The target is the AMP-binding protein of Xenorhabdus bovienii.

Target sequence: QASPLSARDRVLQFTAVAFDTAVSEIFPTLAAGATLILRPTHLHIPDTEFNAFLQEQRITVLDVPTAFWHLWVQELAAGRCSFSRYLRTVTV

Starting binder: MSKITYIRKFKMKYKNKNGKEKEFEINLEKTKDADSSFKDEIKNIAINVVPLTKDPKEAKEIYEDILDIPKEKFIKQIEKEIKKLN

Co-folded model of the target and the binder:
Amino acid sequence: QASPLSARDRVLQFTAVAFDTAVSEIFPTLAAGATLILRPTHLHIPDTEFNAFLQEQRITVLDVPTAFWHLWVQELAAGRCSFSRYLRTVTV
Amino acid sequence: MSKITYIRKFKMKYKNKNGKEKEFEINLEKTKDADSSFKDEIKNIAINVVPLTKDPKEAKEIYEDILDIPKEKFIKQIEKEIKKLN
Repeated sequence: QASPLSARDRVLQFTAVAFDTAVSEIFPTLAAGATLILRPTHLHIPDTEFNAFLQEQRITVLDVPTAFWHLWVQELAAGRCSFSRYLRTVTV
Repeated sequence: MSKITYIRKFKMKYKNKNGKEKEFEINLEKTKDADSSFKDEIKNIAINVVPLTKDPKEAKEIYEDILDIPKEKFIKQIEKEIKKLN
């Protein structure tokens, strides 16, 4: 069971480029007093740099598109990456 | 130590459900590595709300109010201010 968002959360907004289409998704983060982190546009695949970003920015929560998740699972299963220790919730 | 943070803050004013004028601040932060020689290296943009009150009950009310404010105006202002971080 995932805990509700709190002020301690750092939530990665995956659709940073299309900010106006993500309106209803960012407000719960802001209303919880949490920090919203916009995804840099170059971090669009679940490679080493993306996983390092999650750790560097201490991302606790993120919602990812299904296609991205499938690629990420392949990287995890192959042992090429692991989840950041800060990550508590991934929603697909 | 090796990071530079650029900060931009702006106030948002709104009326709560009782018609009372209230405000909060949006904090925007952009971080890059200080030891990078490349000026356009971007690490992230972080956004959070600062309720501008020391009263915990008022702060909670302001956070709750955010779910009900007119979202289009709010988002357009945030987008405008983010562009100024570049």

All structures and binding effects here were computed rather than measured, so they may be mistaken.

## Variant 1

The binder received A34V, F38Y, D40K and K43E. Of the old residues, only K43 reached the target, brushing P40 and F53. The combination was predicted to be helpful and became the reference.

The new side chains touched little, but binder I42 now packed on target H42, while binder K3 lost its salt bridge to target E56. These contacts single out no substitution as the cause.

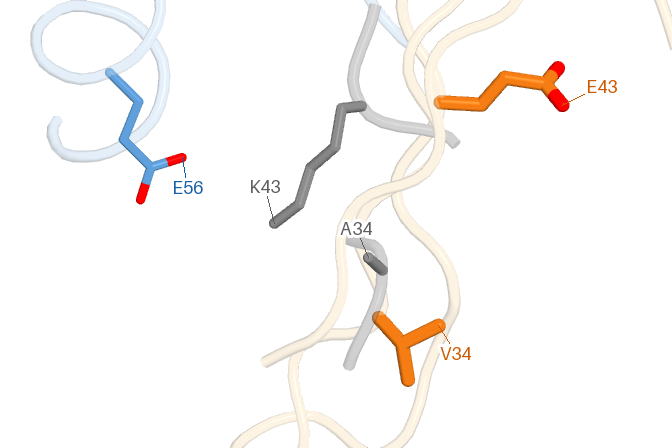
K43E and A34V with target E56, showing old side chains in gray, new ones in orange and target residues in blue. Throughout, dashed lines are the polar contacts of just the one model drawn; the text counts only contacts that most of the models share.

## Variant 2

Next came K40N, A46F, I47W and N48Y. I47, in the binder's third strand, packed on target F19, L36 and L38 and made a backbone hydrogen bond with L36; the other three made only glancing contacts. Predicted affinity fell sharply.

The complex could not be modelled reliably. Three bulky aromatics in a row may have crowded the strand pairing.

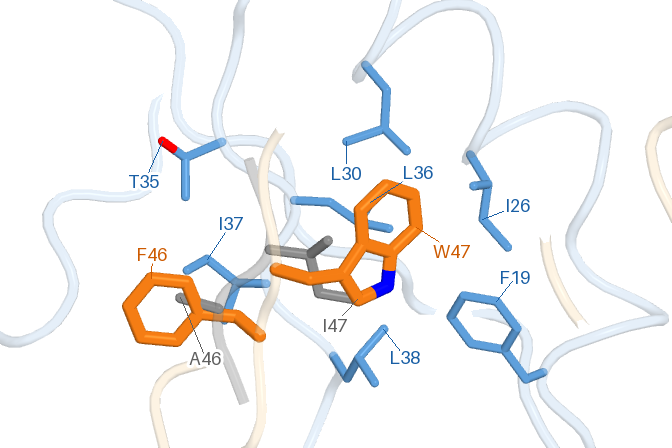
I47W and A46F, overlaid on the earlier pose, near target F19, L36 and L38.

## Variant 3

This variant combined Y38D, N44E, I45F and K71T. Y38 had no lasting contact, N44 met target F53 and Q57, I45 packed and backbone-paired with target L38, and K71 lay on target V23 and F27. The result was a large predicted loss.

Those contacts survived, but E44 sat near target E56. Repulsion between the acids may have contributed.

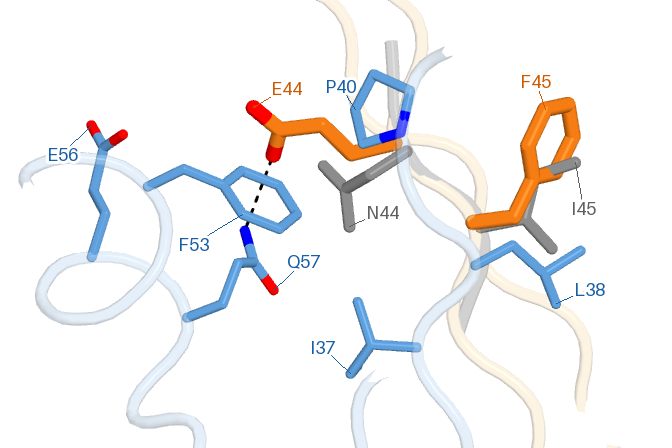
N44E and I45F with target L38, F53, E56 and Q57.

## Variant 4

I45M changed the strand residue paired with target L38, and I78K a second-helix residue resting on target F19. The pair badly underperformed in silico.

No dependable pose emerged. Methionine lacks the beta branching that favors strands, and lysine puts charge in a greasy spot, so either could be responsible.

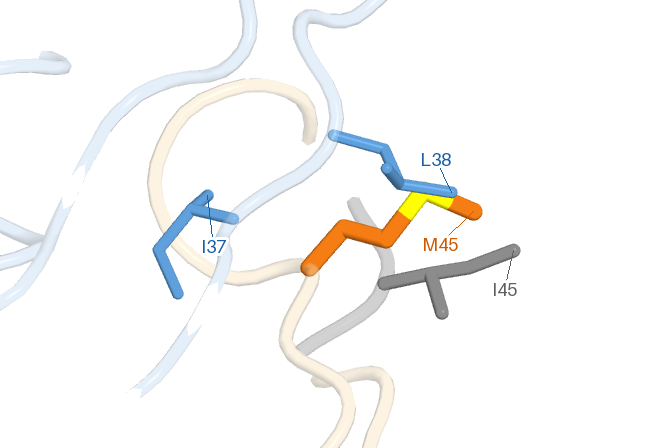
I45M, overlaid on the earlier pose, with target I37 and L38.

## Variant 5

I66A and F74H altered helix residues lying against target A31 and F27, respectively. Together they were predicted to be very harmful.

A66 still reached A31, whereas H74 only grazed F27. Losing hydrophobic bulk may have loosened the interface or the binder's own core.

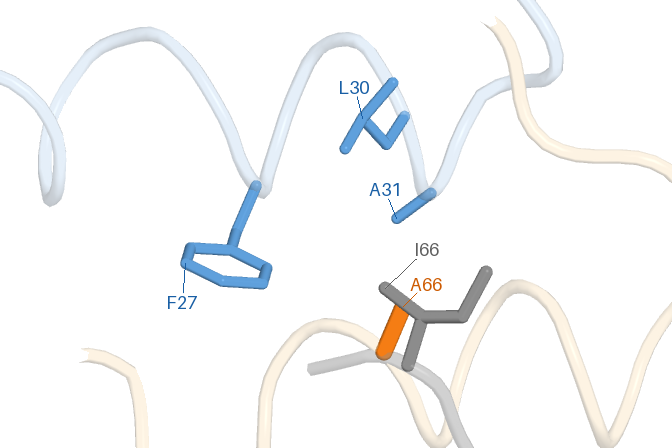
I66A with target F27, L30 and A31.

## Variant 6

K40F replaced a loop residue skimming target H42 and E49, while I47H replaced the isoleucine against target F19, L36 and L38. Predicted affinity dropped steeply.

The binder could not be placed with confidence. A polar ring probably suits that hydrophobic patch poorly, although K40F may share the blame.

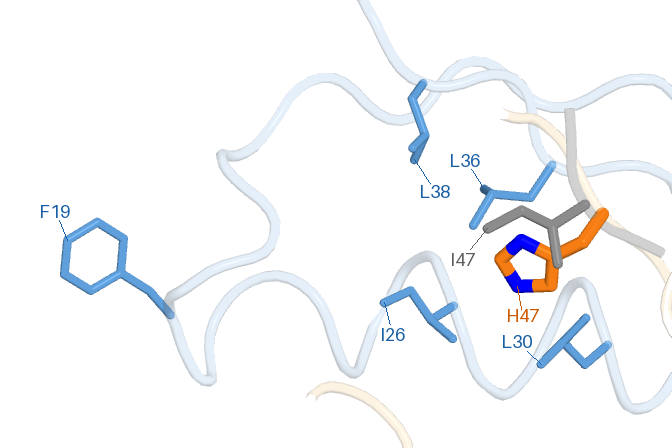
I47H with target F19, L30, L36 and L38.

## Variant 7

I42V shortened a side chain touching target H42 and E49. I75W enlarged one in the second helix that touched target F19, D20, V23 and F27. This brought a predicted gain, and both were carried forward.

V42 kept H42, and W75 spanned target V17, I26, F27 and L38. Binder L67 and I69 also picked up target P28 and F27, respectively. The broad indole plausibly filled the hydrophobic surface between the target's helix and strand better, though it was not tested alone.

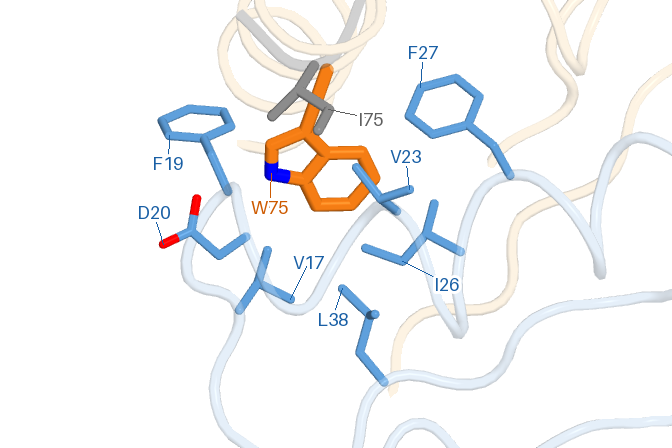
I75W with target V17, I26, F27 and L38.

## Variant 8

The substitutions were I69R and E72P, where I69 had packed on target F27 and E72 on target F19. The variant underperformed the reference in silico.

R69 made no lasting contact, and P72 just brushed target V23. Lost packing or a helix disturbed by proline could explain it.

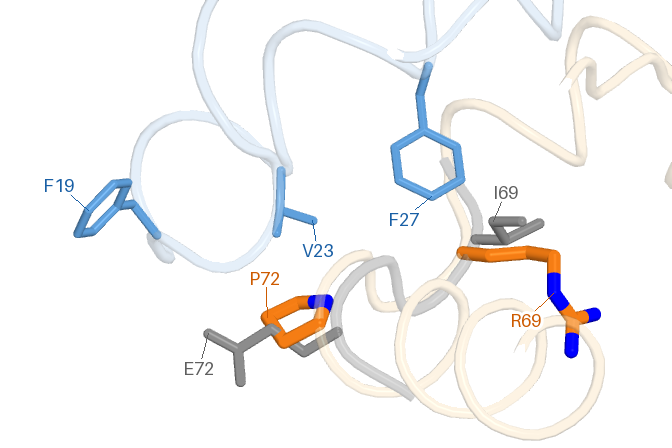
E72P and I69R with target F19, V23 and F27.

## Variant 9

I45V trimmed the partner of target L38, and K71L replaced the lysine on target V23 and F27. Predicted affinity fell.

V45 preserved the pairing and packing, but L71 reached only F27. Binder L67 and I69 lost their contacts with target P28 and F27, suggesting a slightly poorer helix fit.

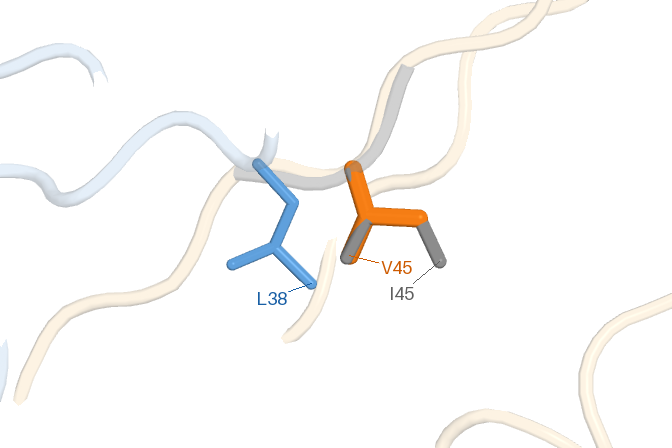
I45V with target L38.

## Variant 10

A46G removed a methyl group lightly touching target T35, L36 and I37. K71E reversed the charge beside target V23 and F27. A large predicted loss followed.

Both positions kept their contacts, leaving the loss unexplained. Glycine might destabilize the strand, or glutamate might be unwelcome near target D20.

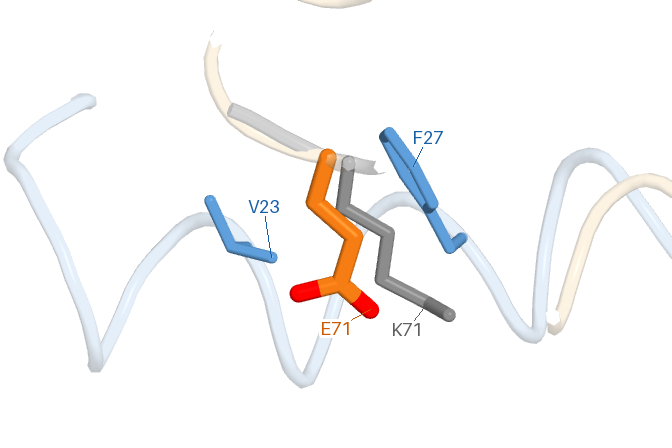
K71E with target V23 and F27.

## Variant 11

L67N and I69Q put amides where leucine had packed on target P28 and A31, and isoleucine on target F27. They were predicted to be harmless, but the reference stayed.

N67 touched only lightly and Q69 had no stable contact, so these hydrophobic contacts appear dispensable.

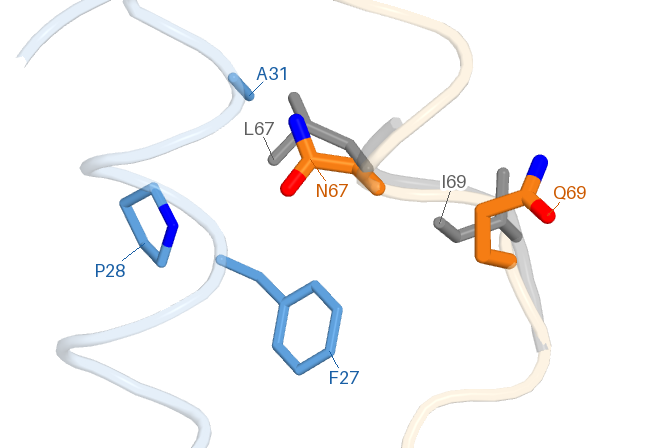
L67N and I69Q with target F27, P28 and A31.

## Variant 12

N48M changed a residue grazing target L30, A34 and T35, and Y63D a first-helix ring covering target A31 and G33. Modelled affinity fell a long way.

M48 remained peripheral, D63 retained only A31, and binder W75 lost target F27. Replacing a ring with a charge on this nonpolar surface is a likely cause.

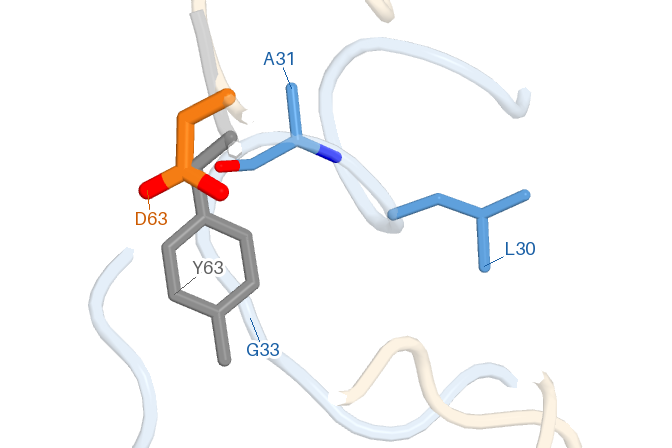
Y63D with target L30, A31 and G33.

## Variant 13

K40N was paired with N44F. K40 had skimmed target H42, while N44 packed on target F53 and Q57 and hydrogen-bonded to Q57. The variant outperformed the reference in silico and replaced it.

F44 gave up the hydrogen bond but nestled among target I37, P40, F53 and Q57, and binder Y38 gained packing on target A52 and F53. Since N40 only brushed target E49, the added aromatic packing is the likelier explanation.

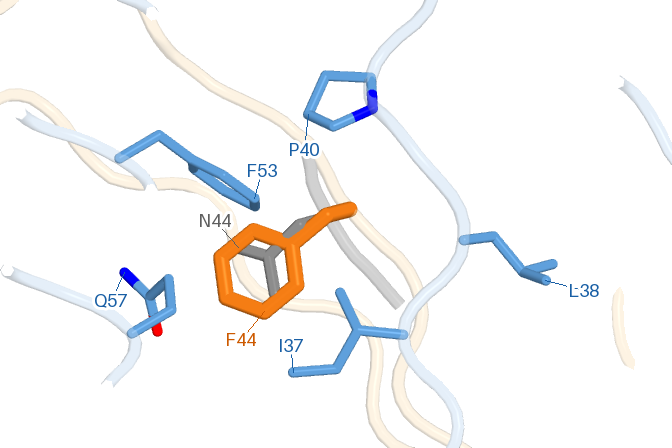
N44F with target I37, P40, F53 and Q57.

## Variant 14

E41S and F74K replaced a glutamate brushing target H42 and a ring resting on target F27. Predicted affinity was essentially unchanged, and neither was kept.

S41 lost contact and K74 only grazed F27, while binder S2 and D33 gained hydrogen bonds to target Q57. Unless those compensated, the ring was expendable, which shifts suspicion in variant 5 toward I66A.

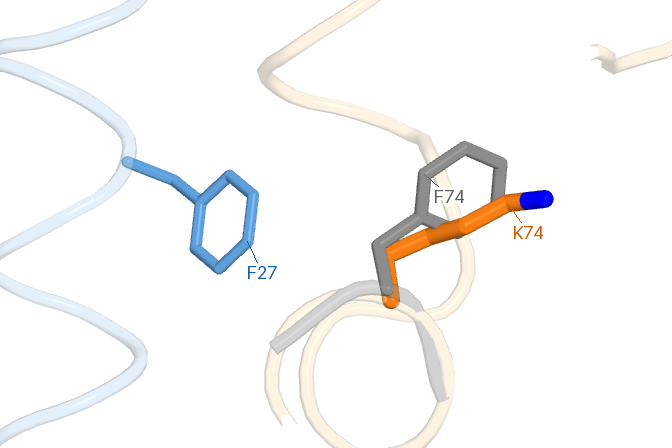
F74K with target F27.

## Variant 15

Here the substitutions were E41D, V42I, E43Q and Y63F. E41 and E43 lightly touched target H42 and P40, respectively; V42 packed on target P40, H42 and F53, and Y63 on target A31 and G33. The set was predicted to be neutral and was not adopted.

F63 kept the same contacts, so the hydroxyl seems unnecessary. I42 traded target P40 for L43, and its tolerated return hints that W75 drove variant 7.

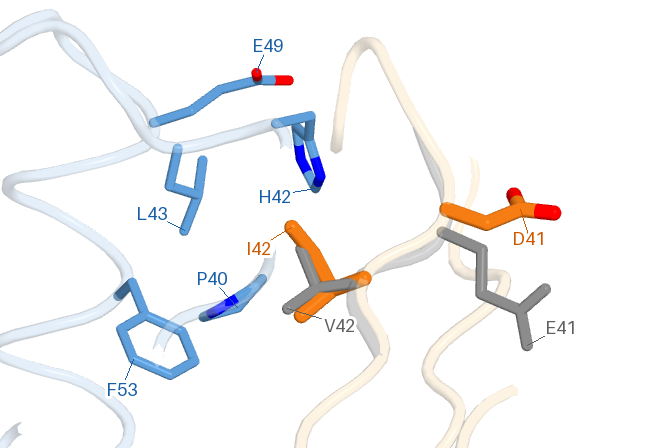
V42I and E41D with target P40, H42, L43 and F53.

## Variant 16

This variant carried Y38H, K39Y, I47F and W75F. Y38 packed on target E49, A52 and F53, with K39 brushing E49. I47 lay on target L30, L36 and L38, and W75 on target V17, V23, I26, F27 and L38. The changes were predicted to be strongly harmful.

H38 and Y39 made no lasting contacts, and F75 retained only V17 and V23. F47 kept its partners, so lost packing at 38 and 75 may account for much of the drop.

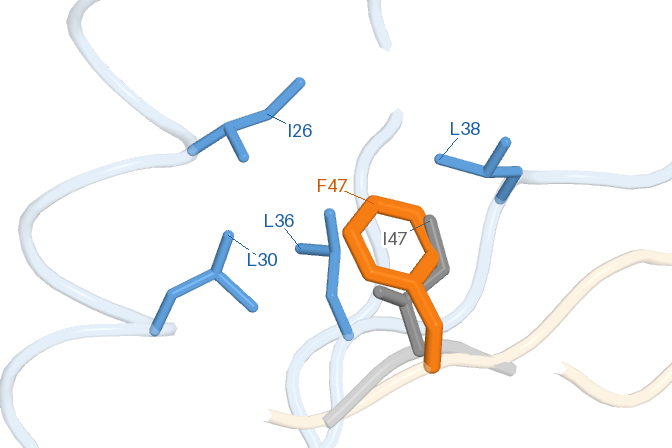
I47F with target I26, L30, L36 and L38.

## Variant 17

F44M replaced the ring among target I37, P40, F53 and Q57, and I47W the isoleucine on target L30, L36 and L38. The predicted loss was large.

M44 lost P40, while W47 traded L38 for target I26. Every variant with a ring at 47 fared badly, suggesting limited room, though none changed that position alone.

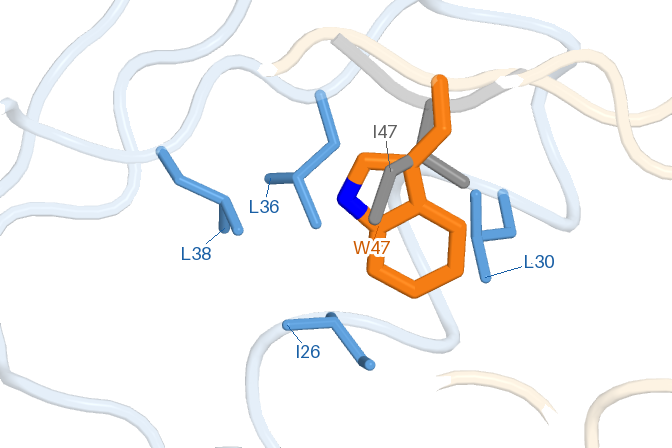
I47W with target I26, L30, L36 and L38.

## What the predictions favor

Variant 13 was the best design, with a confidently modelled interface and far higher predicted affinity than the start. It carried A34V, F38Y, D40N, I42V, K43E, N44F and I75W.

Final binder: MSKITYIRKFKMKYKNKNGKEKEFEINLEKTKDVDSSYKNEVEFIAINVVPLTKDPKEAKEIYEDILDIPKEKFWKQIEKEIKKLN

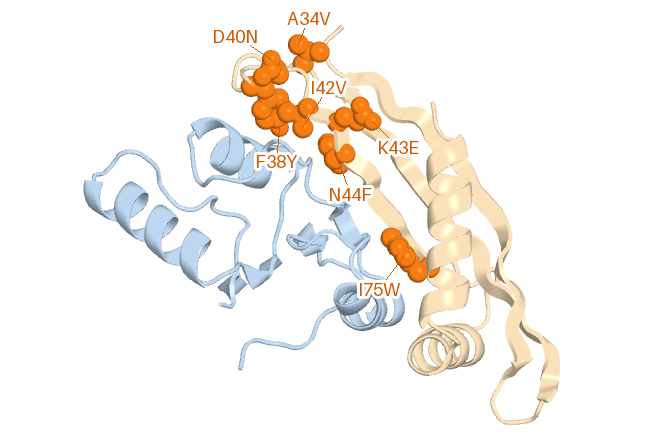
The final complex, with the target in pale blue, the binder in pale orange and side chains differing from the start as orange spheres.

The predictions favor a binder strand paired with target L36 and L38, with isoleucine at binder positions 45 and 47. Large aromatics fit nearby: W75 across target V17, V23, I26, F27 and L38, F44 between target I37, P40 and F53, and Y38 on target A52 and F53. Binder position 63 appears to want a ring over target A31 and G33, while 42 accepts valine or isoleucine. Binder A46, I66, K71 and I78 are best retained, whereas 67, 69 and 74 can tolerate some polar residues.

The changes to avoid are rings at binder position 47, acids at 44, 63 or 71, glycine in the pairing strand and proline at 72. Because substitutions always came in groups, each of these preferences remains an inference.